Mutating a minibinder against an ASCH domain protein

The target is an ASCH domain-containing protein from Hymenobacter.

Target sequence: MDSISFNPAMLAAVLAGRKTVTRRRLAPTLQLRQDPGRYGLRALTAAGALFADRHAPDDLLPPVPCPFGPAGTVLHVQEAPDCRLRVVSIQLEQVRGITEAQARQEGLGFRLQQGSEQWGGVEPAARAADGFRWYDSAVRAFQGLFDSIYPDAWARNEWVWVVEFARVP

Starting binder sequence: MSVKLDELSPEELEEFLKAVRKMFAKSKKPYLRAMGIALANSLSYAYERGDKEGWDGLIKLVEKEAKKL

All structures and outcomes here are computed predictions, not measurements.

Is A34N/K68I predicted to improve binding, or is it a liability? It is a serious liability. In the starting binder, Ala34 rests against the target's Phe132, while Lys68 only grazes its Pro8. The mutant cannot be placed reliably on the target. A larger, polar residue may fit poorly beside Phe132, but either mutation could be responsible.

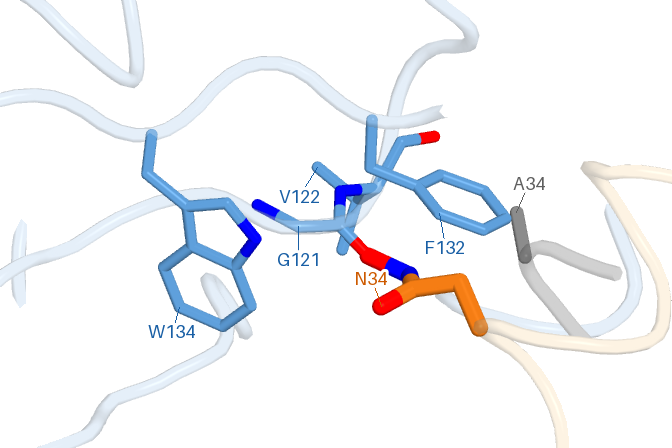
A34N, with the old side chain gray, the new one orange, and target residues including Val122, Phe132 and Trp134 blue. These views use one predicted model apiece and draw its polar contacts as dashes; a bond that most other predictions lack is treated as absent in the text.

Is the L61I mutant a stronger or weaker predicted binder than the start? Much weaker. The binder's Leu61, on helix 3, sits against target Leu11 and Ala12, and with isoleucine no convincing complex forms. Both side chains are hydrophobic and equal in size, so shape probably matters: isoleucine branches closer to the backbone.

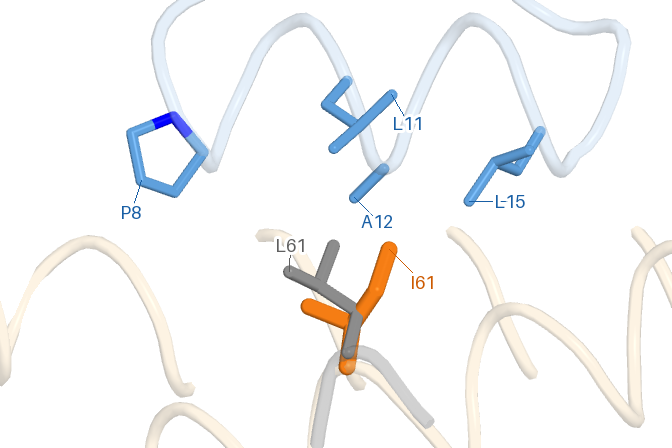
L61I beside target Pro8, Leu11, Ala12 and Leu15.

Does predicted binding drop with N41I? No, it climbs. Asn41, on the binder's helix 2, only brushes target Arg18, Gly109 and Phe110, whereas isoleucine settles against Arg18 and Gly109. A nonpolar side chain likely covers this patch better than an amide. This mutant becomes the running best.

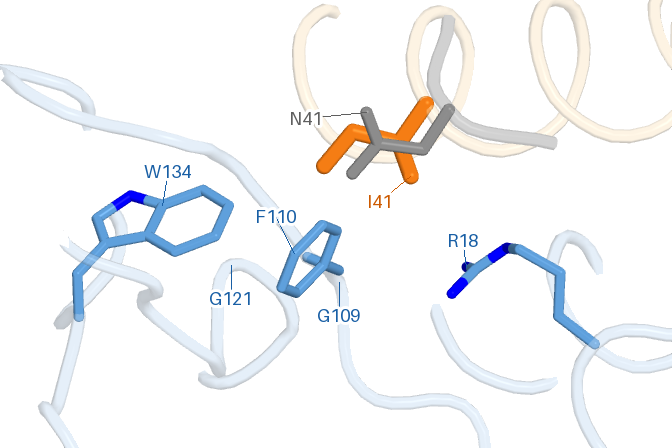
N41I beside target Arg18, Gly109 and Phe110.

Does D51E/G54L affect how the binder binds? It seems to: predicted binding weakens sharply. The binder's loop residue Asp51 forms a salt bridge with target Arg167, and its Gly54 lies just within reach of target Leu15 and Arg167. The mutant has no dependable placement. Glutamate keeps the charge, so its extra length or the bulk of leucine may be the trouble.

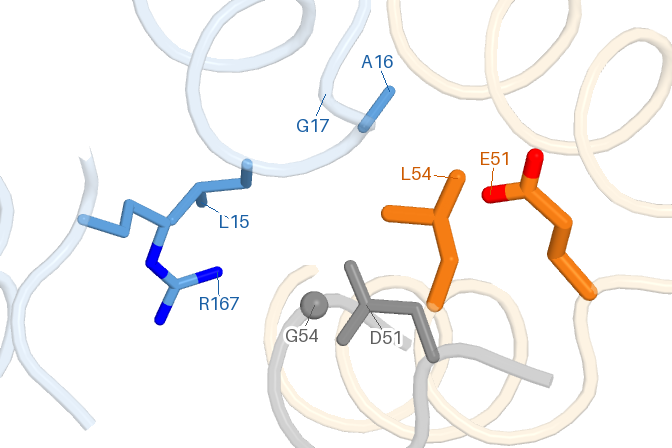
D51E/G54L near target Leu15, Ala16 and Arg167.

With M35L/S42D, would the binder be expected to hold on more firmly? Yes, far more firmly. Its Leu35 covers target Pro8 and Ala9 as methionine does. Its Ser42 hydrogen-bonds to target Arg18 and the Ala12 backbone, whereas Asp42 makes a salt bridge with Arg18, bonds to the Ala13 backbone and nestles against Ala12, Ala13 and Ala16. The binder's Tyr31 also gains a hydrogen bond to the target's Ala9 backbone. The charge pair is a plausible cause, though neither mutation is tested alone. Both carry forward.

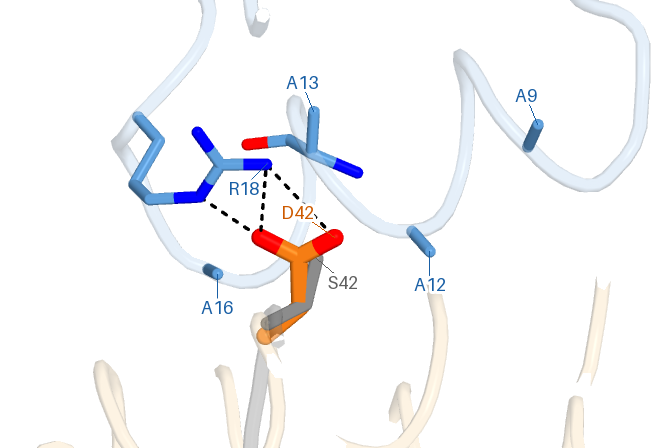
S42D among target Ala12, Ala13, Ala16 and Arg18.

Does D42I/E65D weaken or strengthen modelled binding? It weakens it greatly, leaving no credible binding mode. Isoleucine cannot keep the salt bridge to target Arg18, and shortening the binder's Glu65 may cost its contact with target Pro8.

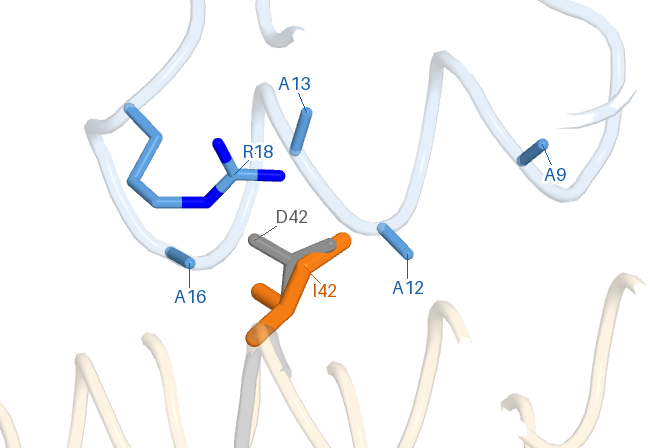
D42I, laid onto the earlier design's pose, near target Ala13 and Arg18.

Is L58V a predicted improvement or a liability? Neither; it is neutral, and leucine stays. Leu58, on the binder's helix 3, presses against target Ala12, Leu15 and Ala16, which the shorter valine only skims. Meanwhile, binder Ile41 picks up contact with target Gly109. A smaller hydrophobic residue appears tolerable here.

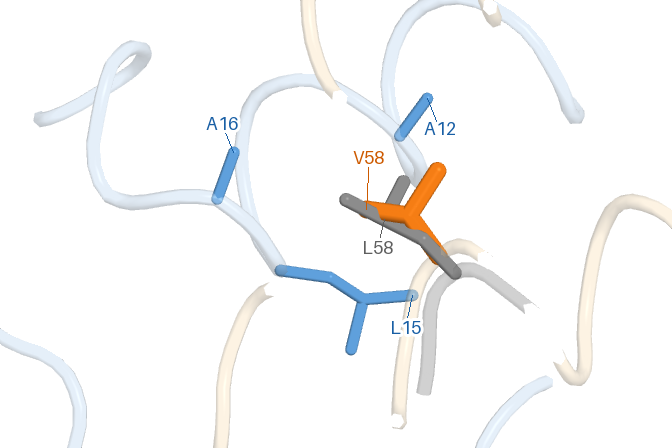
L58V facing target Ala12, Leu15 and Ala16.

Is the L39I mutant computed to bind more strongly or more weakly than the running best? It is about on par, and is not kept. Either side chain makes only glancing contact with target Ala12, which may be why the change in branching matters so little.

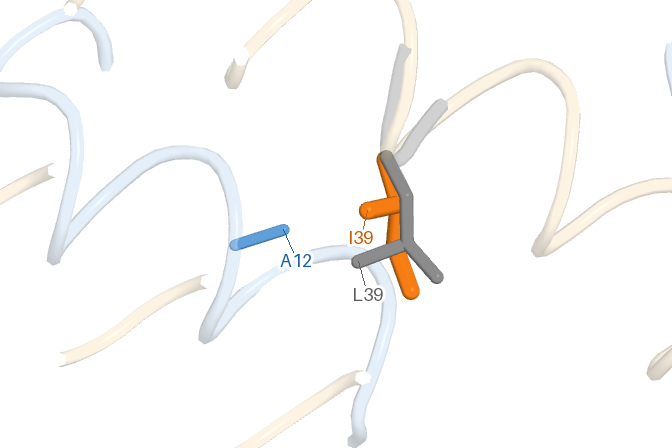
L39I near target Ala12.

Does predicted binding drop with E53Q/L58K? Yes, steeply, and the binder sits differently on the target. Its Lys58 trades leucine's nonpolar contacts for a hydrogen bond to the target's Ala16 backbone, while its Gln53 loses a faint touch on target Arg167 and Pro169. A charge probably suits the patch around target Leu15 poorly, though the two effects are not separated.

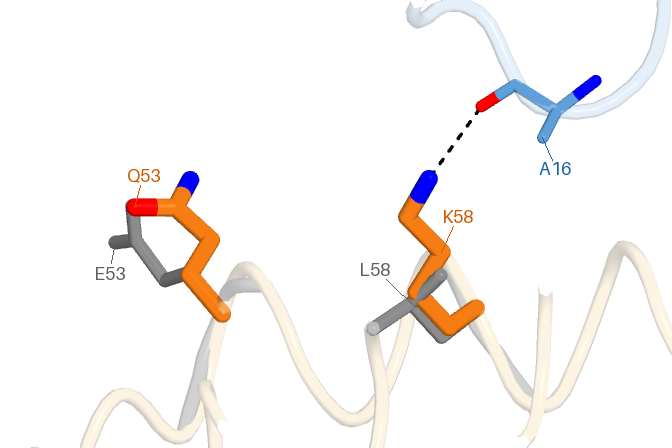
E53Q/L58K near target Ala16, with the old binder laid onto the new pose.

Does I41E make a difference? It seems to: modelled binding weakens. In the running best, Ile41 leans on target Phe132, but glutamate finds no lasting partner. The binder's Tyr31 also loses its bond to target Ala9 and its contact with Val122. As with asparagine, a polar side chain seems to leave useful packing unmade.

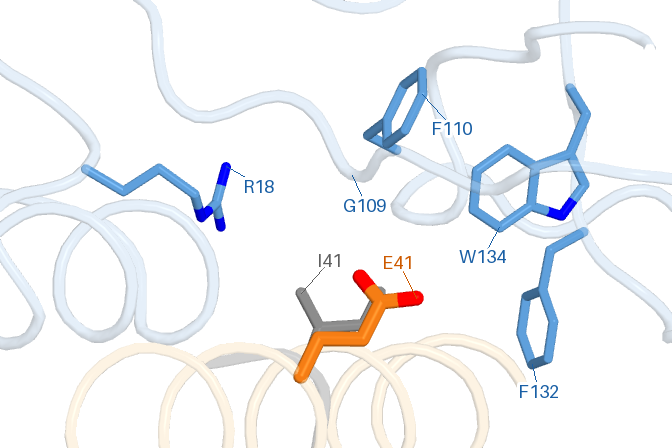
I41E near target Arg18, Gly109 and Phe132.

Would D42L/Y45R give a firmer predicted grip? No, a far looser one, with no reliable docking. The binder gives up both the Asp42 salt bridge and the Tyr45 ring that lies against target Ala16 and Arg18. Removing a negative charge and adding a positive one near that arginine is likely unfavorable.

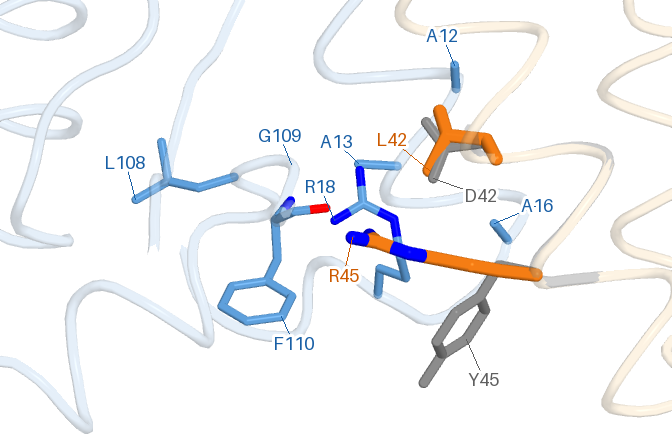
D42L/Y45R, laid onto the earlier design's pose, near target Ala16 and Arg18.

Does Y45D/D51Q weaken or strengthen computed binding? It weakens it severely, and the complex is left undefined. The binder loses its Tyr45 ring and the charge that pairs with target Arg167. Another acid near target Arg18 apparently cannot compensate.

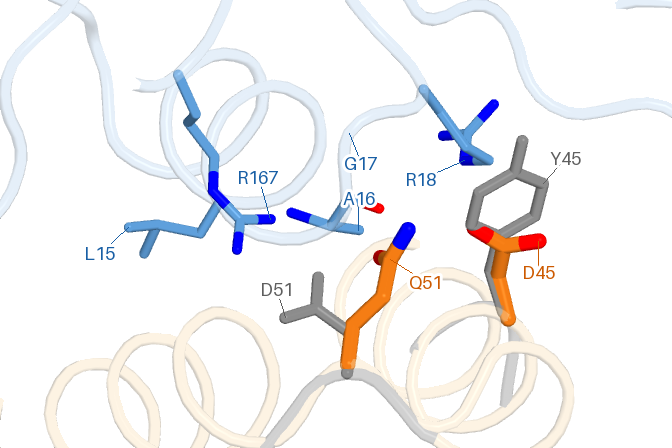
Y45D/D51Q, laid onto the earlier design's pose, near target Ala16, Arg18 and Arg167.

Is A34G/A38M expected to improve binding, or is it a liability? It improves binding. The binder's Ala34 contacts target Val122, Gly131 and Phe132, whereas Gly34 makes a backbone-to-backbone hydrogen bond with target Asp130. One helical turn along, Ala38 hardly reaches the target, but Met38 lies against the target's Ala9 and Phe132. Binder Tyr31 adds a hydrogen bond to target Asn7. Glycine may let the target loop approach while methionine fills nearby space. Both mutations join the running best.

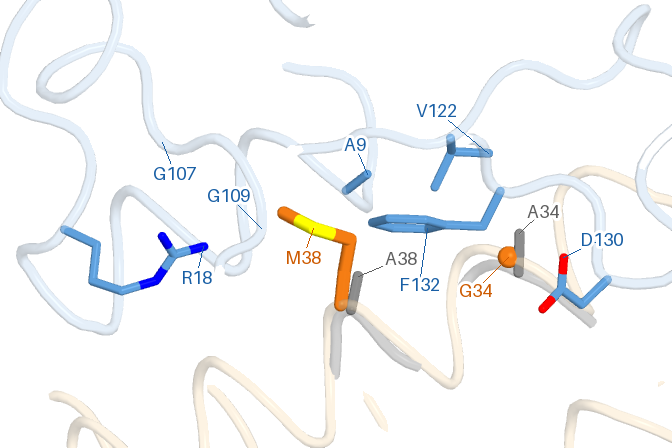
A34G/A38M with target Ala9, Val122, Asp130 and Phe132.

Is L35P/K64A a stronger or weaker predicted binder than the running best? Much weaker. Binder residue 35 shifts from target Pro8 and Ala9 to Phe132, and binder Tyr31 loses its hold on target Asn7, Pro8 and Ala9. The binder's Lys64 only brushes target Glu79, so proline distorting helix 2 is the likelier, though unproven, explanation.

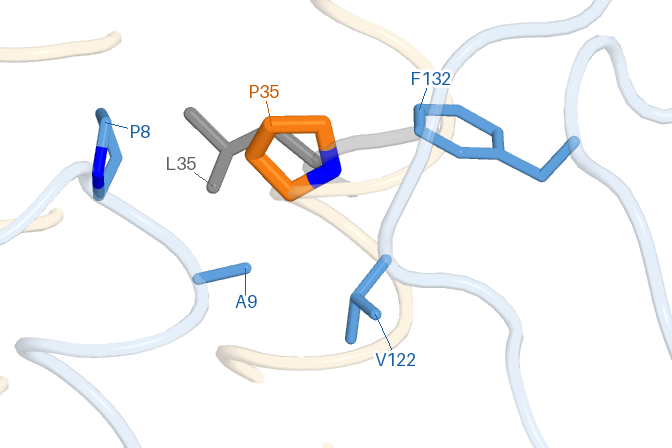
L35P near target Pro8, Ala9 and Phe132.

Does modelled binding drop with L58T? Yes, a long way. Threonine keeps just a light touch on target Leu15, while the binder's Met38 loses target Ala9 and its Asp42 loses target Ala13. Since the similarly shaped valine is tolerated in an earlier running best, the polar hydroxyl is a more probable culprit than size.

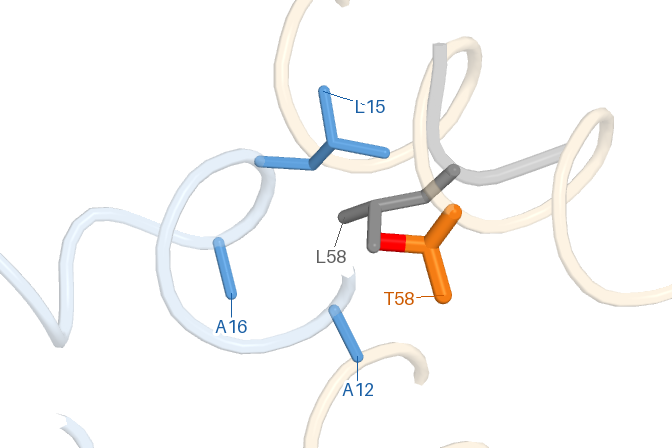
L58T facing target Ala12, Leu15 and Ala16.

Does Y31W/L35Y affect binding? It seems to: the prediction is far worse. The binder's Tyr31 hydrogen-bonds to target Asn7 and the Ala9 backbone and fits against Pro8, Val122 and Pro124. Tryptophan merely grazes target Ala126 and Gly131, although binder Tyr35 keeps leucine's contacts. The larger rings may not fit together, and tryptophan lacks tyrosine's hydroxyl.

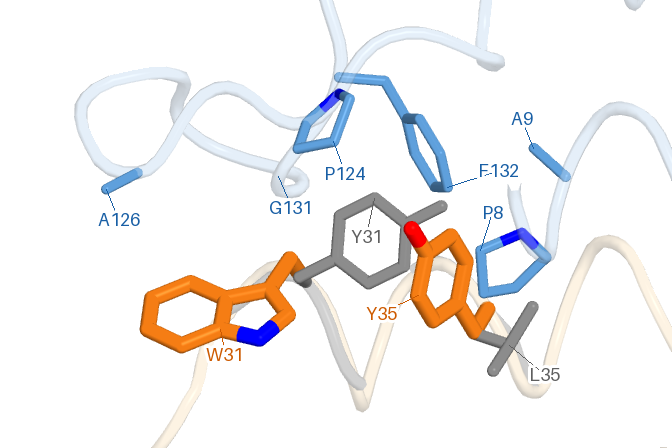
Y31W/L35Y near target Pro8, Ala9, Ala126 and Gly131, with the old binder laid onto the new pose.

Would D42V/Y45Q be expected to hold the target more firmly? No, much less firmly, and no trustworthy arrangement emerges. Valine cannot pair with target Arg18, and glutamine lacks the broad ring that covers target Ala16 and Arg18. Either loss could matter.

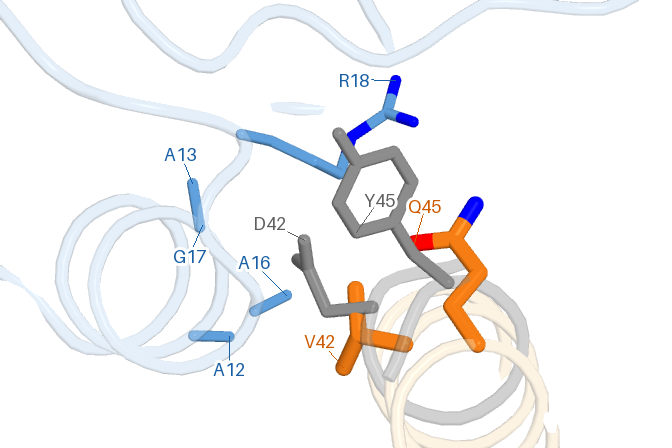
D42V/Y45Q near target Ala13, Ala16 and Arg18.

Does P30K/D42Y weaken or strengthen predicted binding? It weakens it greatly. The binder's Tyr42 still contacts target Ala12, Ala13, Ala16 and Arg18 and bonds to the Gly107 backbone, but the salt bridge is gone. Its Lys30 gives up proline's contact with target Pro124, and hydrogen bonds to target Asn7, Ala129 and Asp130 disappear. The new contacts apparently do not repay these losses.

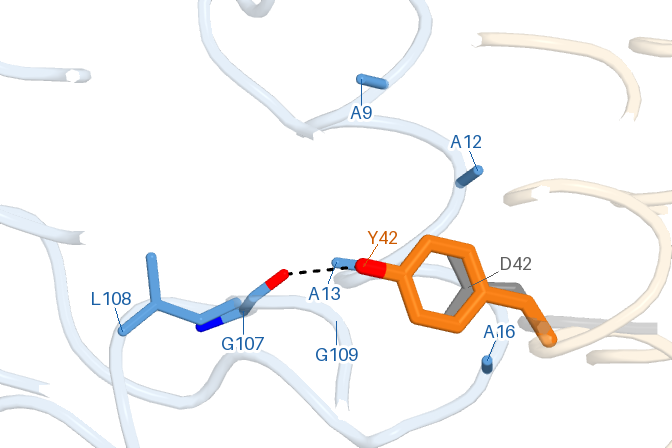
D42Y among target Ala12, Ala13, Ala16 and Gly107.

Does M38Q improve computed binding, or is it a liability? Neither; it is neutral, and methionine stays. Glutamine keeps the contact with target Ala9 and exchanges packing on Phe132 for a hydrogen bond to the target's Gly107 backbone, seemingly an even trade.

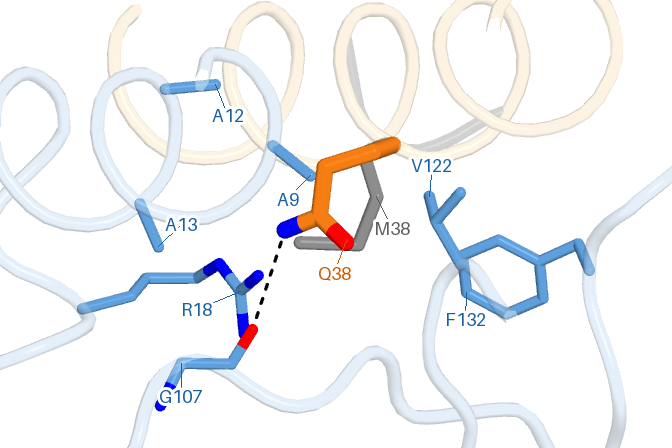
M38Q with target Ala9, Gly107 and Phe132.

The best design overall carries A34G/M35L/A38M/N41I/S42D and is predicted to bind far better than the start, with a confidently modelled interface.

Final sequence: MSVKLDELSPEELEEFLKAVRKMFAKSKKPYLRGLGIMLAIDLSYAYERGDKEGWDGLIKLVEKEAKKL

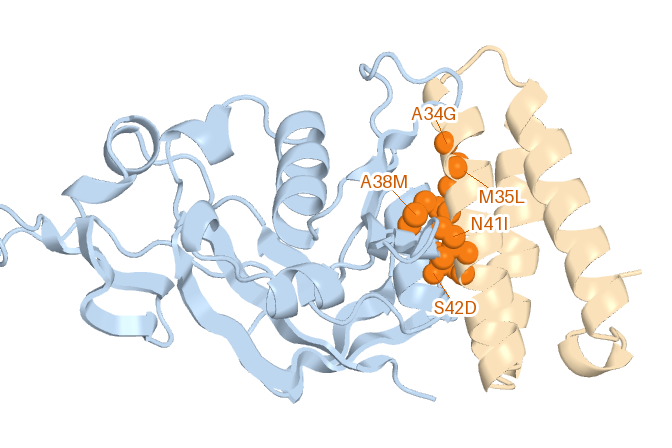
The final complex, with the target pale blue, the binder pale orange and side chains that differ from the start as orange spheres.

On the binder's helix 2, the predictions favor aspartate at 42 to pair with target Arg18, flanked by a hydrophobic residue at 41 and tyrosine at 45. They also favor Tyr31 and Leu35 against target Pro8 and Ala9, and glycine at 34 together with a long side chain at 38, either methionine or glutamine. Beyond that helix, they favor Asp51 opposite target Arg167, and a nonpolar residue at 58 and leucine at 61 over target Ala12 and Leu15.

Single mutations argue against asparagine or glutamate at 41, threonine at 58 and isoleucine at 61. Paired mutations warn, with less certainty about the cause, against replacing Asp42, Tyr45 or Asp51, enlarging residues 31 and 35 together, or placing proline at 35 or lysine at 58.